# Redesigning a minibinder against a metal-dependent phosphohydrolase

The target is a metal-dependent phosphohydrolase from Gammaproteobacteria.

Target sequence: MPTFSCEDYEEAMINFIAKEMNQDLAHDMNHVFRVVKTAKQLCKAEGAMLEVVLPAAYLHDCFSFPKNHPERSKSSAIAAEKALSFLEGLGYPSEYFDAIHHSILAHSYSANITPKTLEAKVVQDADRLDALGAIGIARCLQVSSN

Starting minibinder: MSLKSELKNIVTRLFRKALKERGYSDEEIDRIIEEVKNHPEKYSSTVELIHVPLAIEFRKNPKLMKEFLKL

Here is the predicted structure of the unmutated complex.
């Protein structure tokens, strides 16, 4: 009986983000895929709604100001609006839009917006863990005890 | 106790817990942690073992995430 599966939209989301990121020096499709992988794992472990987490994780960087831009803290707000316009055009169920918007808006540490939903927390954690990577974890282990 | 030292202790504890659950001895765990420390790019799958519990620790104490981002 189910007629909606957010995974049916996955290819369209991938194509959109790949196109949007080709025009930005900060583009890294590998980052997007790693964030999605981690977000799916956290989503399953925490019981978050994949219908919100999946598009938020794929689209969170669909807009970003260059490094050192004076309005860099506004990037996530612009990304959230851009992502919703895209999802609306796809016919994605609008019942998830407020939660997706919030998850993208709150994902960046520099935006200084506290995530209010489990889904937003999942996306934020996935993004931050990817930013530090295995090298970041190794640096934690290298901290001197002296 | 510094936030850097606290972060190291948490990461170490999470690795030990995850690897013990998978049947590794304490001596094997010590070697694996040293390998991650020295060759992190080869051990992405091992690092992934602690992603979920580490995210939970960061939610309990957001200052740890801020410190992590500085490393």
């Amino acid at each position: 009986m189910p007629t909606f599966s957010c995974e049916d939209y996955e290819e369209a989301m991938i194509n959109f983000i790949a196109k949007e990121m080709n025009q930005d020096l900060a583009h890294d499709m590998n980052h997007v895929f790693r964030v999605v992988k981690t977000a799916k794992q956290l989503c399953k472990a925490e019981g978050a709604m994949l219908e919100v987490v999946l598009p938020a994780a794929y689209l969170h960087d669909c807009f970003s100001f260059p490094k050192n831009h004076p309005e860099r803290s506004k990037s996530s707000a612009i990304a959230a609006e851009k992502a919703l316009s895209f999802l609306e055009g796809l016919g994605y169920p609008s019942e998830y839009f407020d939660a997706i918007h919030h998850s993208i808006l709150a994902h960046s540490y520099s935006a200084n917006i506290t995530p209010k939903t489990l889904e937003a927390k999942v996306v934020q954690d996935a993004d931050r863990l990817d930013a530090l990577g295995a090298i970041g974890i190794a640096r934690c282990l290298q901290v001197s005890s002296n | 106790m510094s936030l850097k030292s606290e972060l190291k202790n948490i990461v170490t504890r999470l690795f030990r817990k995850a690897l013990k659950e998978r049947g590794y001895s304490d001596e094997e765990i010590d070697r694996i942690i040293e390998e991650v420390k020295n060759h992190p790019e080869k051990y992405s799958s091992t690092v992934e073992l602690i992603h979920v519990p580490l995210a939970i620790e960061f939610r309990k104490n957001p200052k740890l995430m801020k410190e992590f981002l500085k490393l």

All structures and binding outcomes described here were computed, and none was measured.

## His51 to Asn and Met65 to Gln

The predicted effect on affinity of replacing the binder's His51 with Asn and Met65 with Gln was strongly detrimental. In the starting design, His51 in helix 3 rested against the target's Leu129, and Met65 in helix 4 lay against Arg128. The mutant could not be placed on the target with confidence, so its contacts are unknown. Small polar amides may have covered this surface poorly, though either replacement could have been responsible. The starting design remained the parent sequence, the best so far and the basis for the next mutant.

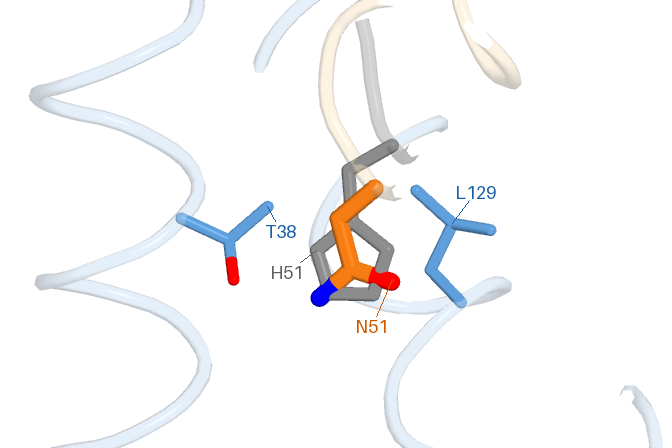
His51 to Asn beside the target's Thr38 and Leu129, with the old side chain in gray, the new one in orange and target residues in blue. Only one of the repeated predictions is pictured each time, with dashes for its possible hydrogen bonds; only those that persist from model to model count as bonds in the text.

## Lys8 to Trp and Ile56 to His

Changing Lys8 to Trp and Ile56 to His likely disfavored complex formation. Lys8, in helix 1, had lain along the target's Cys140, Leu141 and Val143, hydrogen bonding to the Val143 backbone and to Ser145. Trp traded these for a bond to the Leu141 backbone and packing against Leu141 and Ser144. In helix 3, His56 gained packing and a hydrogen bond with the target's Glu46, which Ile had only grazed. The new bonds may not have made up for the lysine's lost reach, and neither replacement was kept.

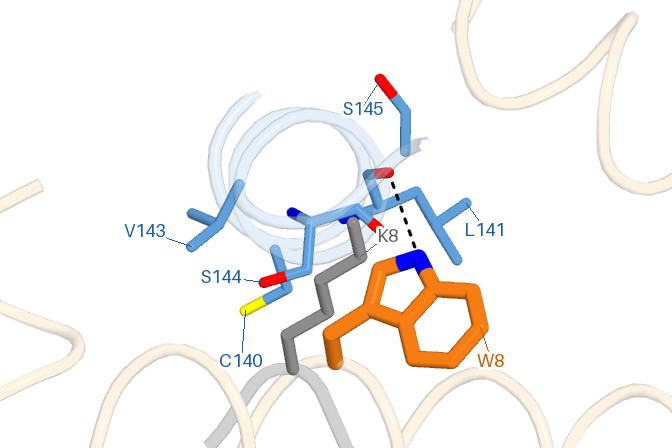
Lys8 to Trp, with target residues Cys140, Leu141 and Val143 through Ser145.

## Pro40 to Glu

With Pro40 changed to Glu, predicted binding fell. The proline sat at the start of helix 3, against the target's Ala134, Ile135 and Ala138. No reliable arrangement of the complex emerged for the mutant. A compact, nonpolar ring plausibly suited that patch better than a flexible, charged side chain, and it may also have helped shape the start of the helix. Pro40 stayed.

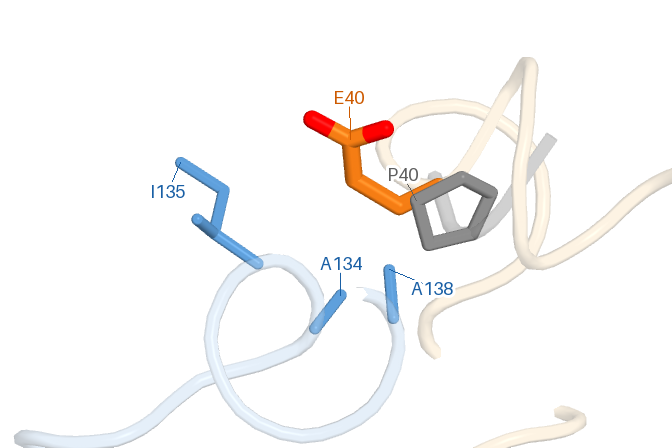
Pro40 to Glu, with the target's Ala134, Ile135 and Ala138.

## Ile56 to Val and Phe68 to Trp

For binding to the target, Ile56 to Val together with Phe68 to Trp was predicted to be detrimental. Val56, like Ile, only brushed the target's Glu46. In helix 4, Trp68 kept the phenylalanine's contacts with the target's Leu132, Gly136, Ile137 and Cys140, and added Leu129 and a hydrogen bond to the Arg128 backbone.

Some contacts formed elsewhere, but the binder's Arg59 lost the target's Lys121, Leu69 lost Leu132, and Leu71 lost Cys140. The larger ring may have made room for itself at its neighbors' expense. The pair was discarded.

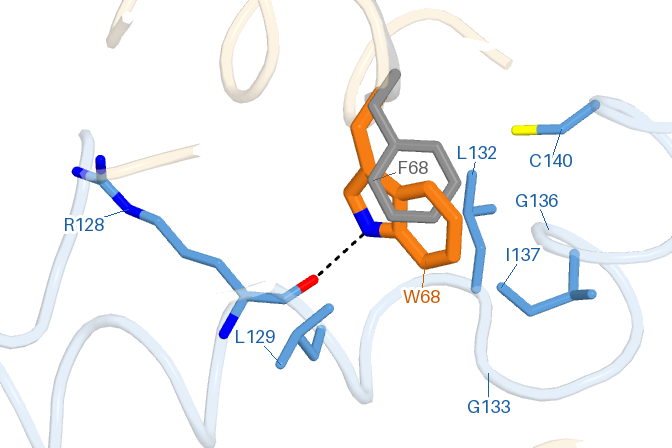
Phe68 to Trp among target residues including Arg128, Leu129, Leu132, Ile137 and Cys140.

## Phe58 to Tyr and Leu71 to Ile

The expected effect on affinity of Phe58 to Tyr with Leu71 to Ile was unfavorable. Tyr58, in helix 3, settled against the target's Leu129, which Phe had scarcely reached, and the binder's Glu41 picked up Ile135. At the binder's C-terminus, Ile71 still touched the target's Arg139 and Cys140, but the hydrogen bond from its backbone to Arg139 was gone. That loss, or the cost of a hydroxyl near a nonpolar surface, might explain the result. The parent sequence was retained.

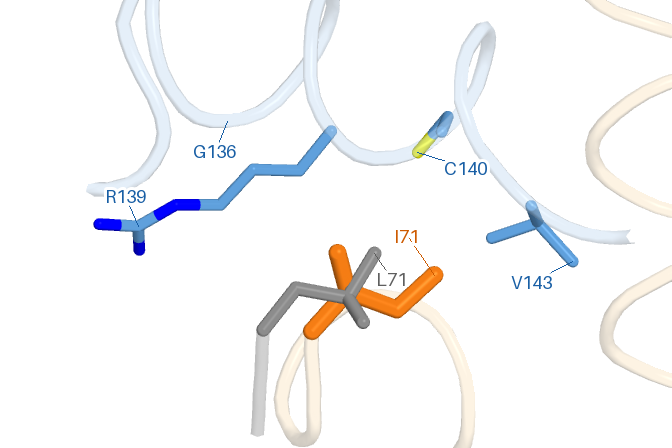
Leu71 to Ile, with the target's Gly136, Arg139, Cys140 and Val143.

## Ser5 to Glu

Replacing Ser5 with Glu likely left complex formation about where it was. This helix 1 serine made only glancing contact with the target's Val143 and Ser144, and Glu extended that light touch to Ser145. A position at the rim can often leave a charge in water at little cost or benefit. The replacement was not adopted.

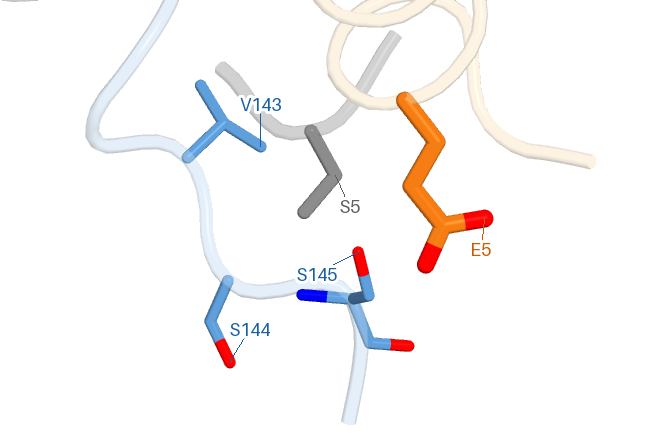
Ser5 to Glu near the target's Val143, Ser144 and Ser145.

## Ser5 to Gln and Val47 to Ile

With Ser5 changed to Gln and Val47 to Ile, modelled binding dropped. Gln5 skimmed the same target residues as Glu had. Ile47, in helix 3, kept the valine's contacts with the target's Ala134 and Ile137, while the binder's Leu54 gained Ile137 and Pro40 lost Ile135. Since position 5 had tolerated a similar side chain, the extra bulk at 47 was the more plausible cause, although it was never tested alone. Both replacements were dropped.

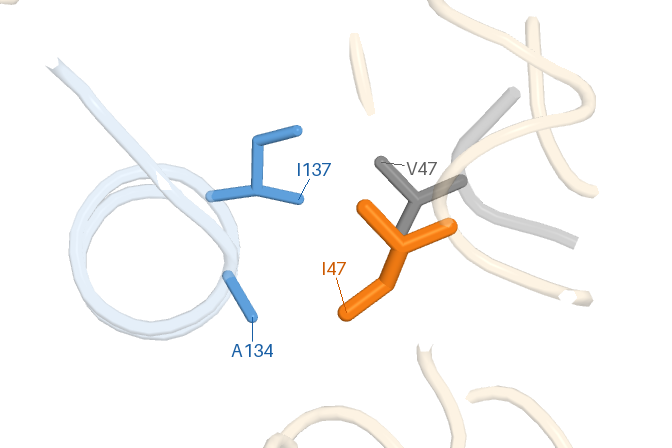
Val47 to Ile, with the target's Ala134 and Ile137.

## Lys4 to Leu

For binding to the target, Lys4 to Leu was predicted to be neutral. Both side chains leaned on the target's Val143 from the start of helix 1. The contact probably needed only a stretch of hydrocarbon, which lysine already supplied. The parent sequence kept Lys4.

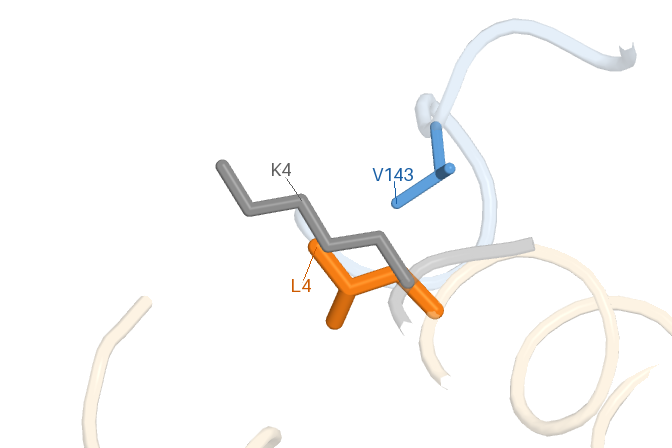
Lys4 to Leu next to the target's Val143.

## Lys8 to Tyr and Lys66 to Arg

The computed effect on affinity of Lys8 to Tyr plus Lys66 to Arg was detrimental. Lys8 had both packed and hydrogen bonded along the target's Cys140 to Ser145 stretch, while Lys66, in helix 4, had rested on Tyr109. The mutant's position on the target was too uncertain to read new contacts. Arg preserved the charge at 66, so suspicion fell more on another rigid ring at position 8. Neither replacement was carried forward.

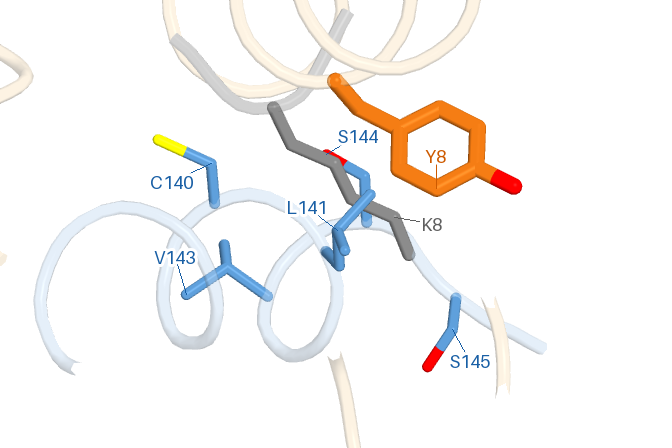
Lys8 to Tyr, with target residues Cys140, Leu141 and Val143 through Ser145.

## Val52 to Pro and Ile56 to Met

Val52 to Pro combined with Ile56 to Met likely hindered complex formation. Position 52 shifted its contact from the target's Leu42 to Gln41, and Met56 pressed against Glu46 more fully than Ile had. Proline lacks the backbone NH that a helix needs for its internal hydrogen bonds, so it may have distorted the middle of helix 3 as well as giving up a nonpolar contact. The parent sequence was unchanged.

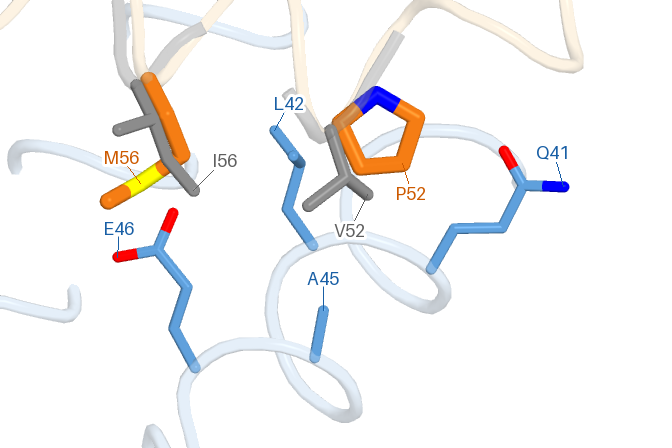
Val52 to Pro and Ile56 to Met, with the target's Gln41, Leu42, Ala45 and Glu46.

## Lys8 to Ile

With Lys8 changed to Ile, predicted binding declined. The mutant gave no dependable model of the complex, but this time the change at position 8 stood alone. Ile is short and branched, and its side chain cannot hydrogen bond. Together with the Trp and Tyr mutants, this suggested that the site suited a long, flexible chain with a polar tip. Lys8 was retained.

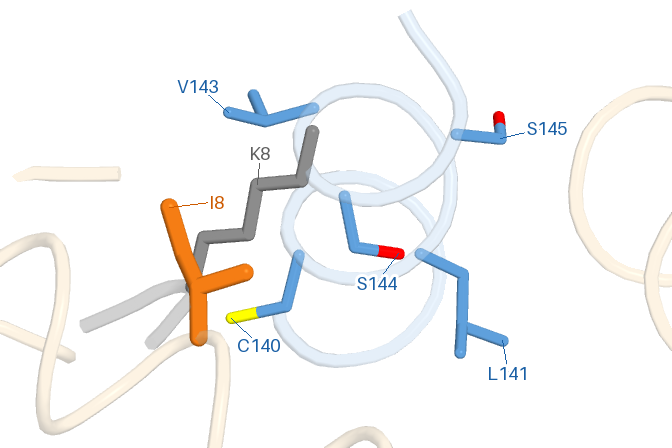
Lys8 to Ile, with target residues Cys140, Leu141 and Val143 through Ser145.

## Phe68 to Leu and Leu69 to Phe

For binding to the target, Phe68 to Leu with Leu69 to Phe was predicted to be highly beneficial. The pair moved the aromatic ring one position along helix 4. Leu68 held on to the target's Leu132 and Cys140 but gave up Gly136 and Ile137. Phe69 kept Leu132 and exchanged Tyr109 for Arg128. Around the target's Ile137, the binder's Leu54 moved in as Phe15 and Ile50 lost contact.

The ring may have fitted better along Leu132 and the long side chain of Arg128, with a smaller residue easing the fit at 68. That would agree with the Trp68 mutant, though neither replacement could be credited separately. Both entered the parent sequence.

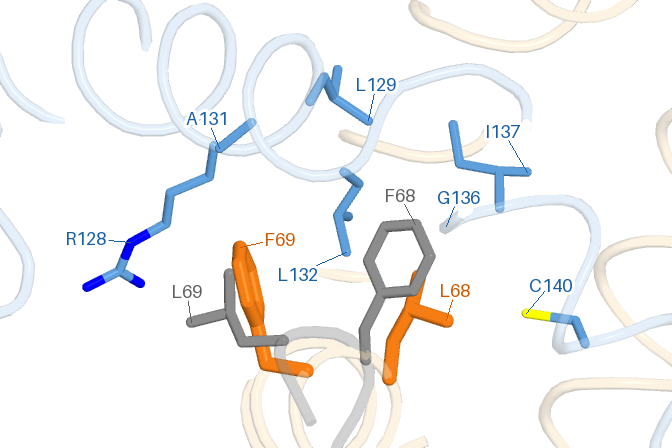
Phe68 to Leu and Leu69 to Phe, with target residues including Arg128, Leu132, Ile137 and Cys140.

## Leu7 to Val and Glu48 to Gln

Essentially no effect on affinity was expected from Leu7 to Val with Glu48 to Gln. The shorter Val7 drew back from the target's Cys140. In helix 3, Gln48 replaced a salt bridge to the target's Lys37 with a hydrogen bond to Thr38. Helix 1 also rearranged its contacts: Lys4 left the target's Val143, Lys8 swapped packing on Leu141 and Val143 for Gln142, and Thr12 bonded to the backbones of Cys140 and Gln142. Gains and losses apparently balanced, and the pair was not kept.

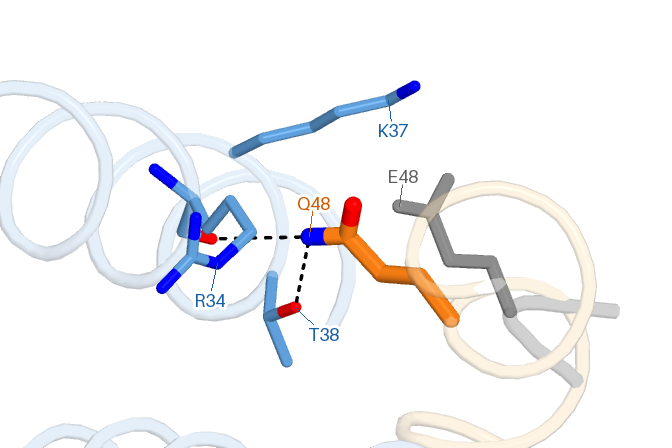
Glu48 to Gln, with the target's Arg34, Lys37 and Thr38.

## Ala55 to Ile

Replacing Ala55 with Ile likely favored complex formation. From the middle of helix 3, Ala had touched the target's Leu42 and Asp125, and Ile kept both while reaching Leu129. The binder's Val52 also gained Thr38, although Leu54 lost Ile137 and Leu68 lost Cys140. The larger nonpolar side chain probably filled spare room between the target's Leu42 and Leu129. Ile55 joined the parent sequence.

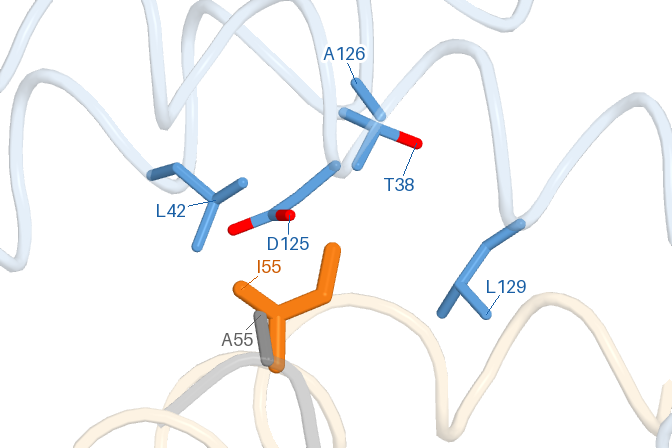
Ala55 to Ile, with target residues including Leu42, Asp125 and Leu129.

## Val52 to Ala

With Val52 changed to Ala, predicted binding rose. Ala stayed against the target's Gln41 and Leu42 and let go of Thr38. The binder's Glu48 formed a salt bridge with Arg34 and Ile56 reached Leu42, while Lys8 lost its hydrogen bond to Ser145. One turn from the enlarged residue 55, a smaller side chain may have let helix 3 settle more comfortably. Alanine also supports a helix well, unlike the proline tried here earlier. This mutant became the parent sequence.

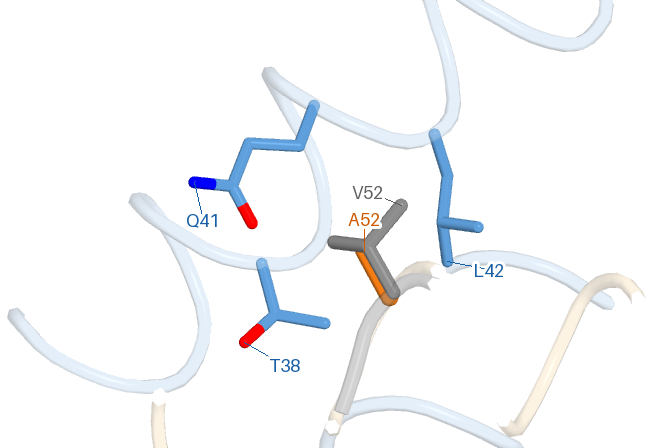
Val52 to Ala, with the target's Thr38, Gln41 and Leu42.

## His51 to Gln and Phe69 to Tyr

For binding to the target, His51 to Gln with Phe69 to Tyr was predicted to be strongly detrimental. Gln51 kept the target's Leu129 and added a hydrogen bond to Thr38. Tyr69 bonded to the Arg128 backbone and still touched Leu132, but lost the phenylalanine's packing against Arg128 and Leu129. Elsewhere, the binder's Lys8 regained its bond to Ser145 and Glu48 lost its salt bridge to Arg34.

The added hydrogen bonds may have been poor compensation for the lost packing and salt bridge. Both mutants lacking His51 fared very badly, but each carried a second replacement, so the histidine's role remained unproven. The pair was rejected.

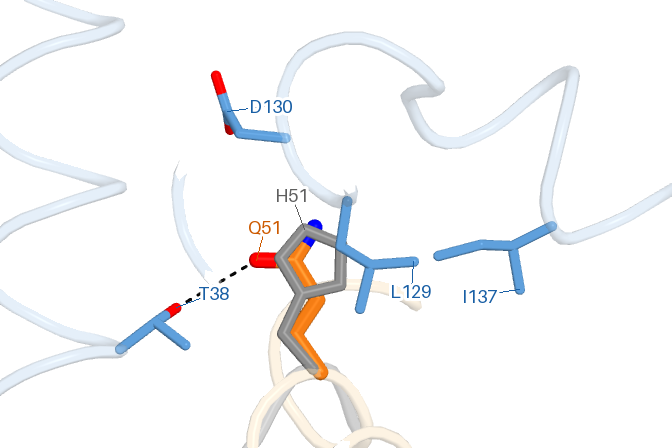
His51 to Gln, with the target's Thr38, Leu129, Asp130 and Ile137.

## The resulting design

The best design carried Val52 to Ala, Ala55 to Ile, Phe68 to Leu and Leu69 to Phe. It had a confidently modelled interface and was predicted to bind far better than the starting design.

Final minibinder: MSLKSELKNIVTRLFRKALKERGYSDEEIDRIIEEVKNHPEKYSSTVELIHAPLIIEFRKNPKLMKELFKL

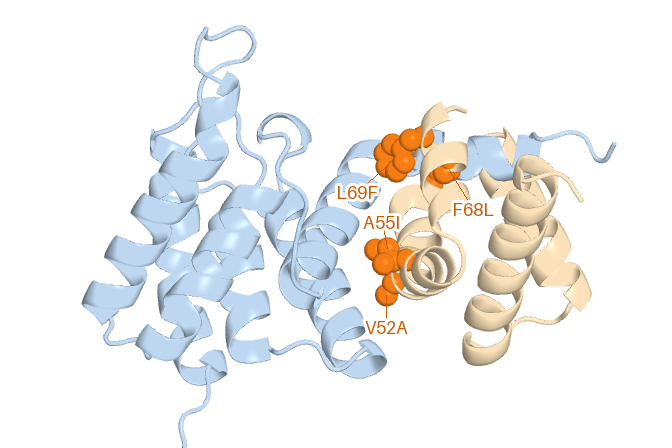
The final complex, with the target in pale blue, the binder in pale orange and the side chains that differ from the start as orange spheres.

## What this target wants from a binder

The predictions favor well-fitted nonpolar side chains along the target's helices. On binder helix 3, that means Ile55 spanning the target's Leu42 and Leu129, a small Ala52 beside it, and compact Pro40 and Val47 near Ala134. On helix 4, they favor Leu68 paired with Phe69 around the target's Leu132, with the ring also covering Arg128 and Leu129. The binder's Val11, Ile33 and Val36 cover the target's Leu141, though they were never varied.

Among polar residues, the predictions support a long, flexible Lys8 reaching the target's Val143 backbone and, less certainly, His51 against Leu129. The binder's Arg59 pairs with Glu46 and Asp125, and Glu48 with Arg34. Binder positions 4 and 5 appear tolerant.

The predictions argue against Glu at 40 and Ile at 8. From paired replacements, they also caution against aromatic rings at 8, proline at 52, extra bulk at 47 or 68, and hydrogen bonds gained at the expense of nonpolar packing.